The target is a DUF3303 domain-containing protein from Piscirickettsiaceae.

Target sequence: MIYREILPSQADLFQSIMKDNQWEMVSQDGGQSEFIGWAYIMHWRCTVEGEEKAAEVWLHFSENQGVQASHLEMNPQAKPLIDALLSEW

Starting binder sequence: SRPERAVEQLKQAVQQGAGAAELKAFYRSKSPEELRAIRQFLEEEAEKDEIVAHHARYYLSLLDEVLQ

Computed backbone of the complex, before any changes:
């Protein structure tokens, strides 16, 4: 898996980019944990023409006492697509 | 103990929003014994529910980058 740190303030923008580019939101889960604090994960998928495996990306967001963090987790198929979509970040 | 303090320091750093560079610097400042305790903690968290597990694997990936 390939990881990319993003600003927590960019998490909503990332969701909009996924929707605008026809990525499917496969699932969303959220909850409170002792280690992470309050967190969610959104799983997005895009079928890649000519590829057997889909592009998969997980948006991670956490908040603990107002302090936020966020990152992306990608399979190899997603990396070049996400890099292109986020080229101006 | 020192290893237990290192795990608590990791938790505090994560909860305070430490970025990847800061977490890697934190790992580099630790002894092998402390890093083993941190790895064990994160591996145990990686066995829990999906949200915690995915986050724990991210922090393990940063540790692996330091140890390469």
């Amino acid at each position: 898996m390939i990881y990319r740190e993003i600003l927590p303030s960019q998490a909503d923008l990332f969701q909009s980019i996924m929707k605008d580019n026809q990525w499917e939101m496969v699932s969303q889960d959220g909850g409170q944990s002792e280690f992470i604090g309050w967190a969610y994960i959104m799983h997005w998928r895009c079928t890649v023409e000519g590829e057997e495996k889909a592009a998969e990306v997980w948006l991670h967001f956490s908040e603990n006492q107002g302090v936020q963090a966020s990152h992306l987790e990608m399979n190899p198929q997603a990396k070049p697509l996400i890099d292109a979509l986020l080229s101006e970040w | 103990s020192r290893p237990e303090r290192a795990v608590e320091q990791l938790k505090q750093a994560v909860q305070q929003g430490a970025g990847a560079a800061e977490l890697k610097a934190f790992y580099r400042s630790k002894s092998p014994e402390e890093l083993r305790a941190i790895r064990q903690f994160l591996e145990e968290e990686a066995e829990k529910d999906e949200i915690v597990a995915h986050h724990a694997r991210y922090y393990l990936s940063l540790l692996d980058e330091v140890l390469q």

Nothing here has been measured at the bench: the structures and the effects on binding are all computed predictions.

The first mutant changes the binder from F to V at position 41 and from Y to F at position 58. F41, in helix 3, rests against the target's F35, while Y58, in helix 4, lies on the target's Y3 and H71. If these mutations were made, binding would be expected to weaken, so the starting design stays as the current lead. The mutant has no reliably modelled binding position. Losing the ring at 41 or the hydroxyl at 58 could be responsible.

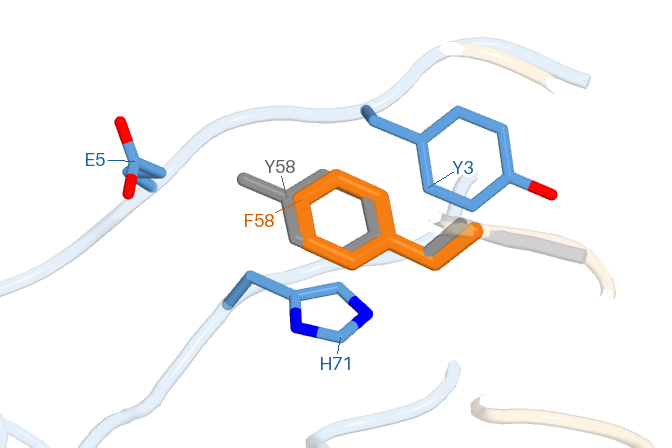
Y to F at position 58, with the old side chain in gray, the new one in orange, and target residues Y3, E5 and H71 in blue. In every panel, a dashed line is a polar contact in that particular model; only those that persist from model to model count as bonds in the text.

Binder S61, in helix 4, touches the target's Y3. With S to W at position 61, the binder is predicted to hold the target much as before, and the current lead is kept. Tryptophan meets that same tyrosine and finds no other partner, which may be why its extra bulk adds so little.

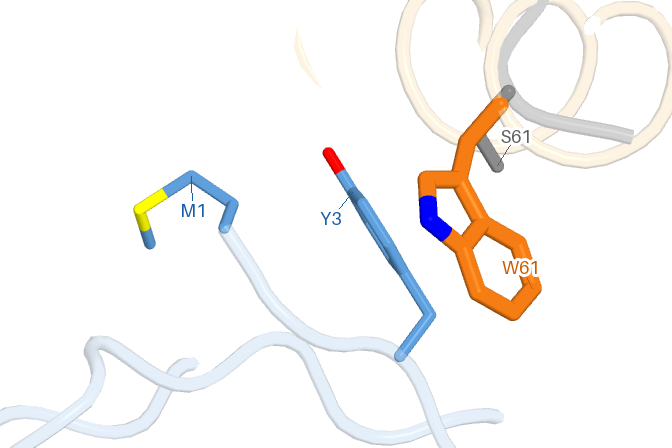
S to W at position 61, beside target residues M1 and Y3.

Next comes V to I at position 14, where helix 1 meets the target's loop residue F35. Predicted binding is essentially unaffected, and valine stays. Isoleucine keeps the contact, but binder L42 loses touch with target F35, as does binder I51 with target A39. The added carbon seems to be accommodated without benefit.

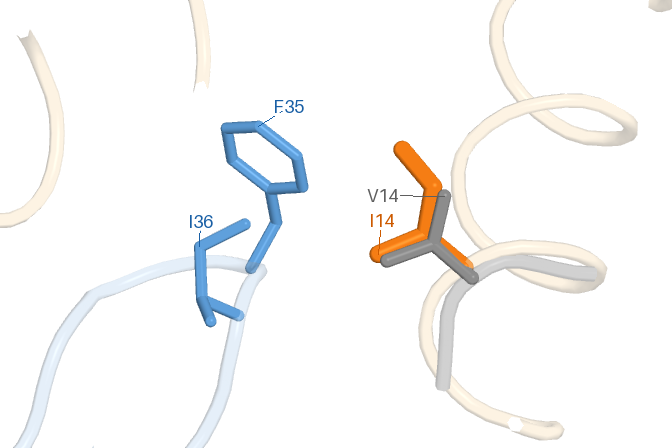
V to I at position 14, beside target residues F35 and I36.

Two helix 4 mutations follow together: Y to Q at position 58 and S to V at position 61. Both original residues touch the target's Y3, and Y58 also reaches its H71. If this pair were introduced, binding would be expected to suffer, so neither is kept. No dependable model of the complex emerges. Loss of the aromatic ring is a plausible cause, though the valine may contribute. Both mutants lacking Y58 fare poorly, but each carries a second change.

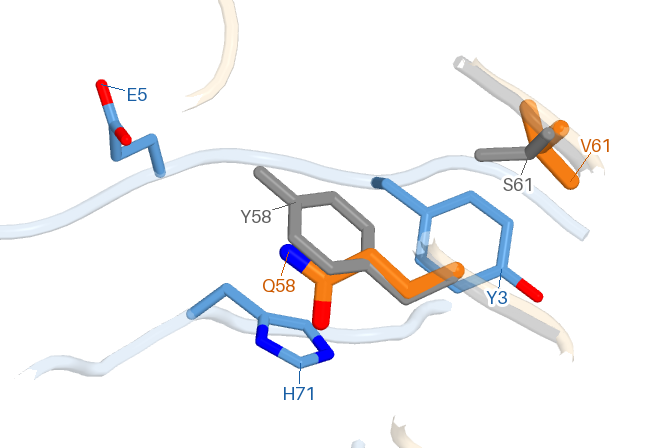
Y to Q at position 58 and S to V at position 61, laid onto the earlier design's pose beside target residues Y3, E5 and H71.

In helix 1, binder Q15 hydrogen-bonds to the backbone of the target's E34 and F35 and leans on its N64. With Q to F at position 15, the binder is predicted to bind about as avidly as before, leaving the current lead in place. The ring lies against target G37 and N64, and a backbone hydrogen bond forms with N64. These contacts may compensate for the bonds that glutamine made.

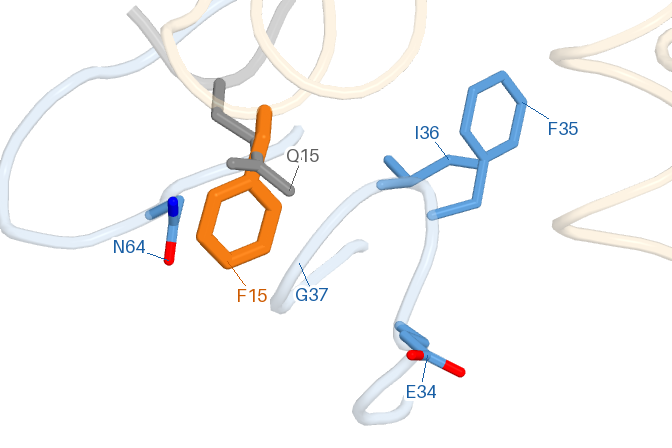
Q to F at position 15, with target residues E34, F35, I36, G37 and N64.

Here Q to K at position 15 is examined alongside A to Q at position 20. Binder Q15 holds the backbone of the target's loop and touches its N64, while binder A20, in helix 2, has a backbone hydrogen bond with target E5. Binding is predicted to stay about level, and neither mutation is adopted. K15 retains only the N64 contact, whereas Q20 keeps the bond to E5 and also rests against it. A loss and a gain may cancel, or both may be minor.

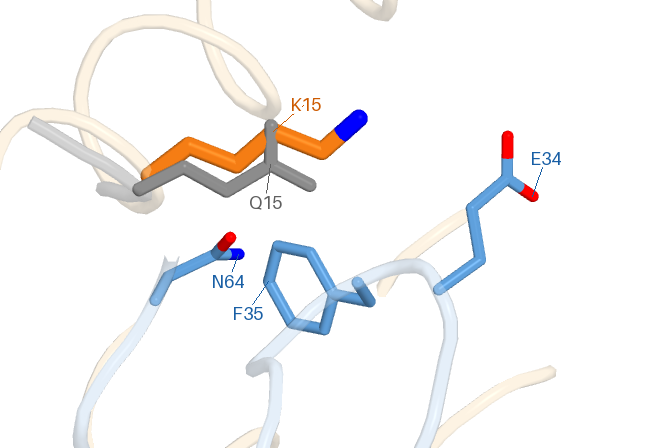
Q to K at position 15, with target residues E34, F35 and N64.

Binder H54, in helix 4, sits on the target's strands, touching I41, W58 and H60 and hydrogen-bonding to E73. If the mutation H to R at position 54 were made, binding would be expected to improve greatly. This mutant becomes the current lead. Arginine gives up target H60, stays against I41 and W58, and forms a salt bridge with E73. Next door, binder H55 gains contact with target A39. The likely explanation is that arginine suits both parts of this site: its long carbon stem can lie on hydrophobic side chains while its charged tip pairs with the glutamate. Histidine is shorter and mostly uncharged at neutral pH.

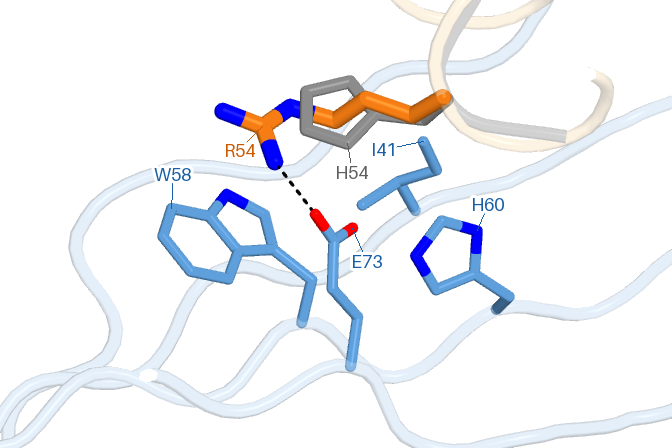
H to R at position 54, among target residues I41, W58, H60 and E73.

The next mutant combines E to K at position 45 with R to H at position 54. Binder E45, in helix 3, touches target F35, and R54 engages target I41, W58 and E73. With both mutations, the binder is predicted to bind far less avidly, so the current lead stands. K45 forms a salt bridge with target E34 in place of the F35 contact. H54 has only a hydrogen bond to E73, and binder H55 loses target A39 and I41. Removing the arginine probably explains much of the drop, although the lysine's own effect is unknown.

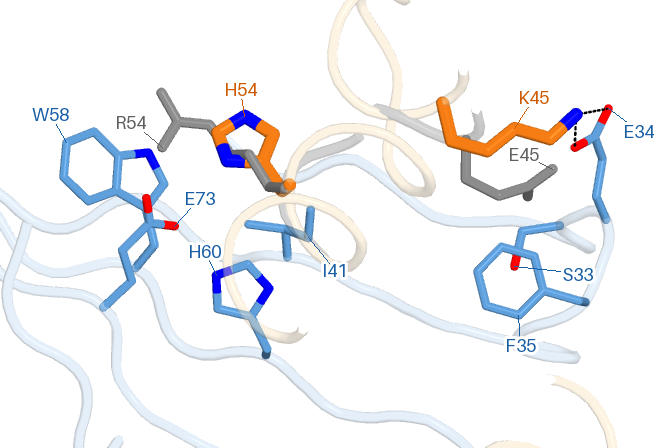
R to H at position 54 and E to K at position 45, with target residues including E34, F35, I41, H60 and E73.

Now consider K to R at position 11 together with R to A at position 54. Binder K11, in helix 1, lies against target F35, while R54 covers target I41 and W58 and pairs with E73. Predicted binding is sharply diminished, and both mutations are dropped. R11 only grazes F35, A54 scarcely reaches target I41 and H60, and binder H55 loses target A39, I41 and H60. Alanine has neither the reach nor the charge of arginine, which likely matters, though the change at 11 may share the blame.

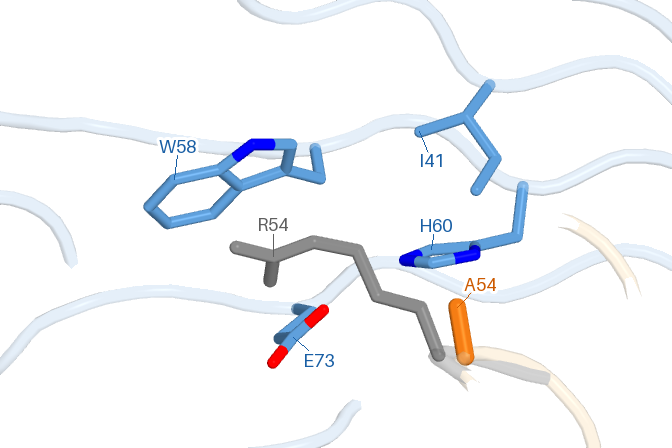
R to A at position 54, among target residues I41, W58, H60 and E73.

On its own, K to V at position 11 replaces the lysine that rests on target F35. If this swap were made, binding would be expected to stay much the same, and it is not carried forward. Valine touches F35 too, suggesting that this contact needs some hydrocarbon surface and can do without a positive charge.

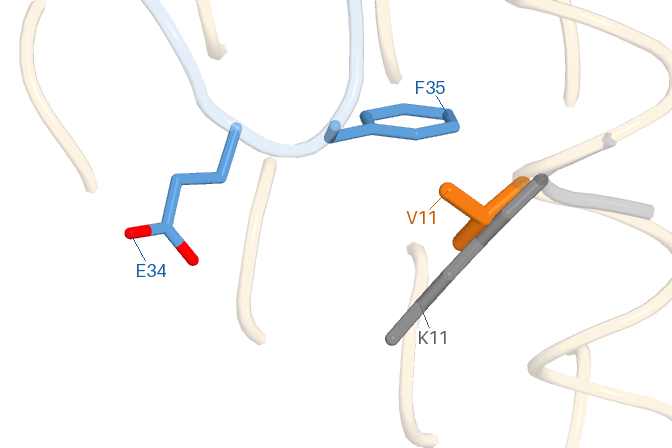
K to V at position 11, beside target residues E34 and F35.

Binder Q15 still bonds to the backbone of target E34 and F35 and touches N64. With Q to R at position 15, the binder is predicted to grip the target much as before, so glutamine remains. Arginine keeps the E34 backbone bond and the N64 contact. No salt bridge to E34 appears, which may be why the added charge brings no advantage.

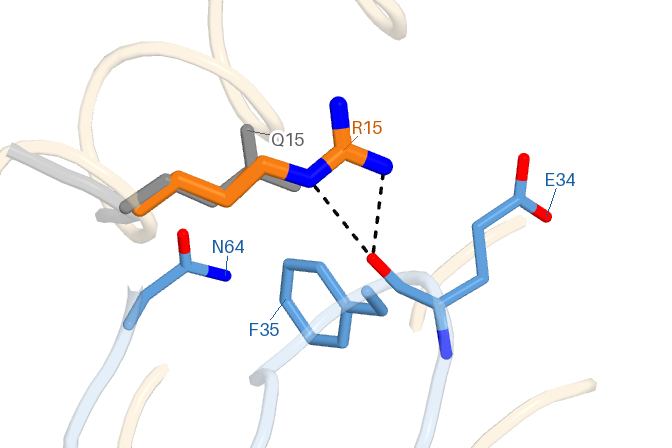
Q to R at position 15, with target residues E34, F35 and N64.

Here S to W at position 61 is examined again, now with R54 in the binder, replacing the serine that touches target Y3. Modelled binding is largely unaffected, and the current lead is unchanged. Once more the tryptophan contacts only Y3, so a larger side chain seems to have little to gain here.

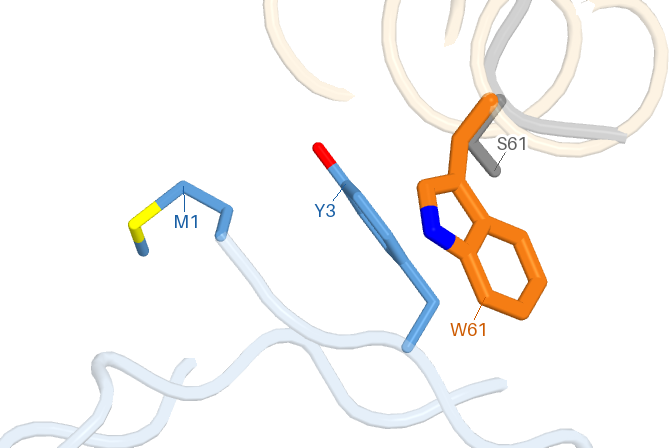
S to W at position 61, next to target residues M1 and Y3.

Binder R57, in helix 4, only brushes the target's Y3. If the mutation R to I at position 57 were made, binding would be expected to weaken, so arginine is retained. Isoleucine makes equally slight contact with Y3, and binder V52 newly touches target S33. These contacts do not explain the decline.

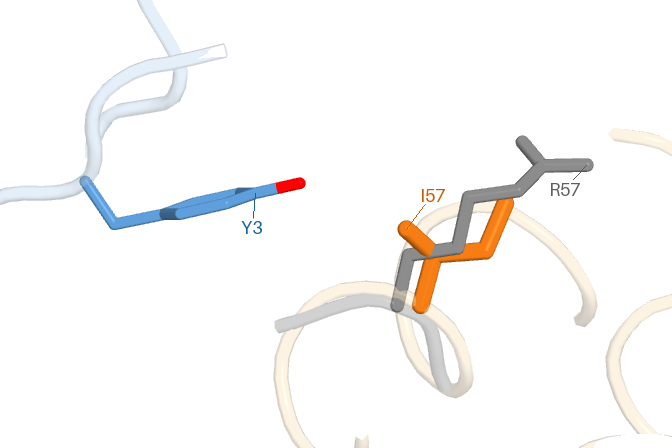
R to I at position 57, near target residue Y3.

Another mutant pairs Q to I at position 15 with L to I at position 42. Binder Q15 bonds to the target's loop backbone and touches its N64, while L42, in helix 3, sits against target F35. With these two isoleucines, the binder is predicted to bind about as tightly as before, and neither is kept. I15 retains only N64, and I42 hardly reaches F35. Binder L10, I51 and V52 pick up target F35, G31 and S33, respectively, while binder K11, I51 and H55 lose target F35, A39 and I41. The packing appears to reshuffle with no net gain.

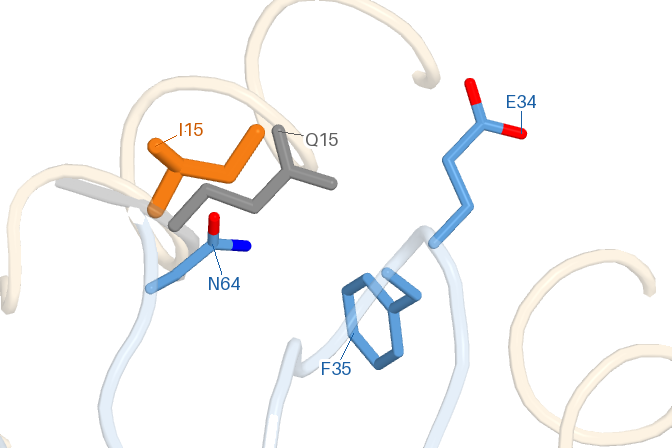
Q to I at position 15, with target residues E34, F35 and N64.

Next, K to I at position 11 is examined with H to F at position 55. Binder K11 touches target F35, and H55, in helix 4, sits among target I36, A39, I41 and H60. Predicted binding is enhanced, and both mutations join R54 in the current lead. I11 stays on F35. F55 keeps the histidine's partners and extends to target F61, S62 and H71. A nonpolar ring plausibly fits this partly hydrophobic patch between loop and strands better than histidine does. The new contacts point to position 55, but neither mutation is tested alone, so the credit cannot be divided.

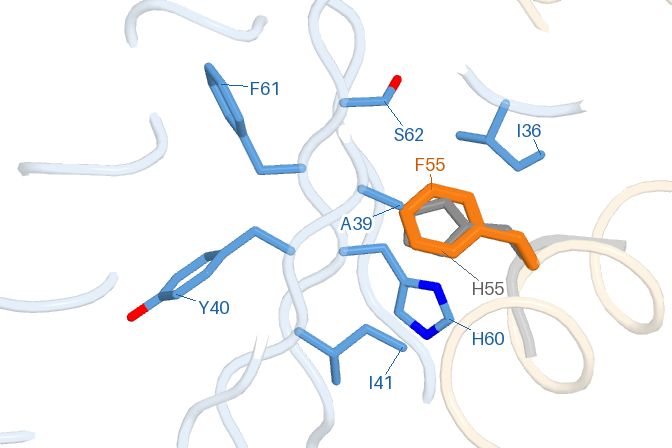
H to F at position 55, among target residues including I36, A39, I41, H60, F61 and S62.

Q to M at position 15 replaces the glutamine that bonds to the backbone of target E34 and F35 and rests on N64. If this change were made, binding would be expected to suffer, so Q15 stays. Methionine keeps the N64 contact without the hydrogen bonds. Binder E45 also loses target F35, while binder R54 gains target H60. The missing bonds may matter in this version of the binder, but earlier mutants shed them at no evident cost, so they are an incomplete explanation.

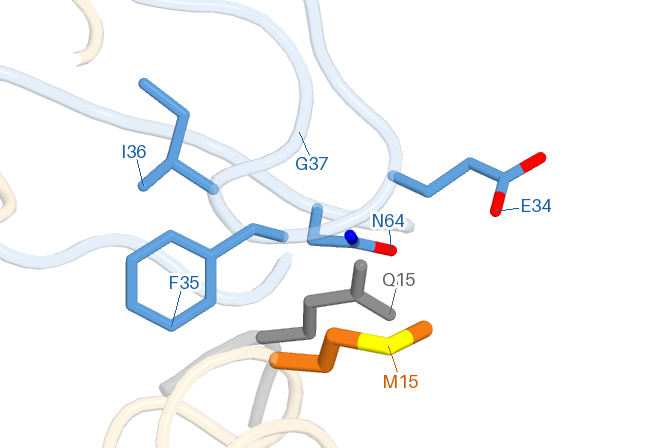
Q to M at position 15, with target residues E34, F35, I36, G37 and N64.

Binder F55 spans the target's I36, A39, I41, H60, F61, S62 and H71. With F to T at position 55, the binder is predicted to bind less avidly, and the current lead keeps its phenylalanine. Threonine reaches only I36, and binder Q15 loses its bond to the backbone of target F35. This single mutation shows that position 55 matters in the predictions, probably because a small polar side chain leaves most of the patch uncovered.

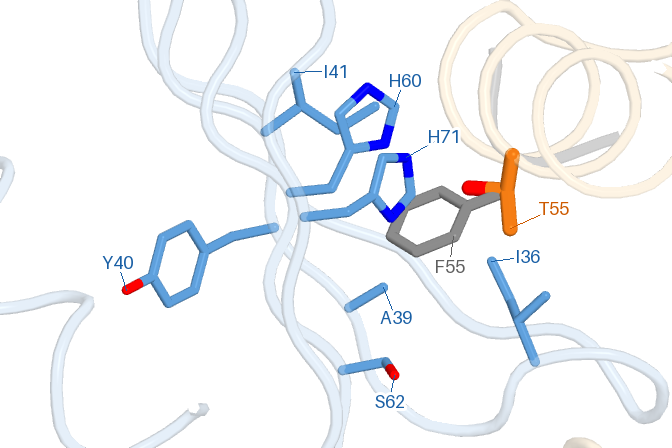
F to T at position 55, among target residues including I36, A39, I41, H60, S62 and H71.

Here two leucines are examined: I to L at position 11 and F to L at position 55. Binder I11 rests on target F35, and F55 stretches from target I36 across the neighbouring strands. Predicted binding is greatly diminished, and neither mutation is kept. L11 still touches F35, but L55 meets only the target's loop residues F35 and I36. Binder Q15 loses its bond to the F35 backbone and binder E45 its F35 contact, while R54 gains target H60. Hydrophobicity alone seems insufficient at 55 without the ring's reach, although the change at 11 may add to the loss.

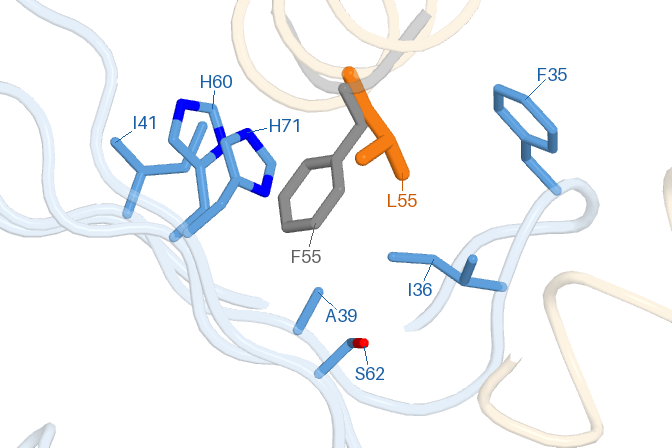
F to L at position 55, among target residues including F35, I36, A39, I41, H60 and H71.

The best design overall carries K to I at position 11, H to R at position 54 and H to F at position 55. It is predicted to bind far better than the starting design, and its interface is modelled with confidence.

Final binder sequence: SRPERAVEQLIQAVQQGAGAAELKAFYRSKSPEELRAIRQFLEEEAEKDEIVARFARYYLSLLDEVLQ

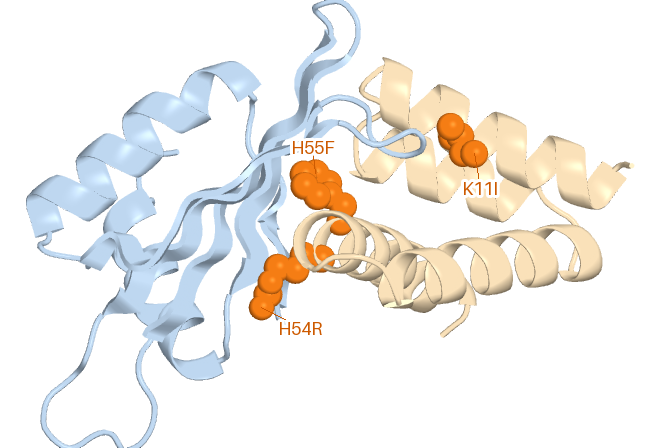
The whole final complex, with the target in pale blue, the binder in pale orange, and the side chains that differ from the start as orange spheres.

For this target, the predictions favor a binder that lays one helix across the strands and surrounds the loop residue F35. Two adjacent binder positions stand out. Position 54 does best with arginine, long enough to lie on target I41 and W58 and charged to pair with E73. Position 55 does best with phenylalanine, whose ring reaches from target I36 onto the strands. Around target F35, the favored design places mostly hydrophobic side chains, at binder positions 11, 14, 41, 42 and 59, with some latitude at 11, 14 and 42.

The predictions also favor keeping the binder's R57, for reasons its contacts leave unclear, and its F41 and Y58, though the evidence for those two comes only from paired mutations. Glutamine is a sound choice at 15, where several replacements are tolerated, none helps, and methionine does harm. Tryptophan at 61 offers nothing extra. Above all, the predictions argue against histidine or alanine at 54 and threonine or leucine at 55, which give up either the salt bridge or the broad contact with the target's strands.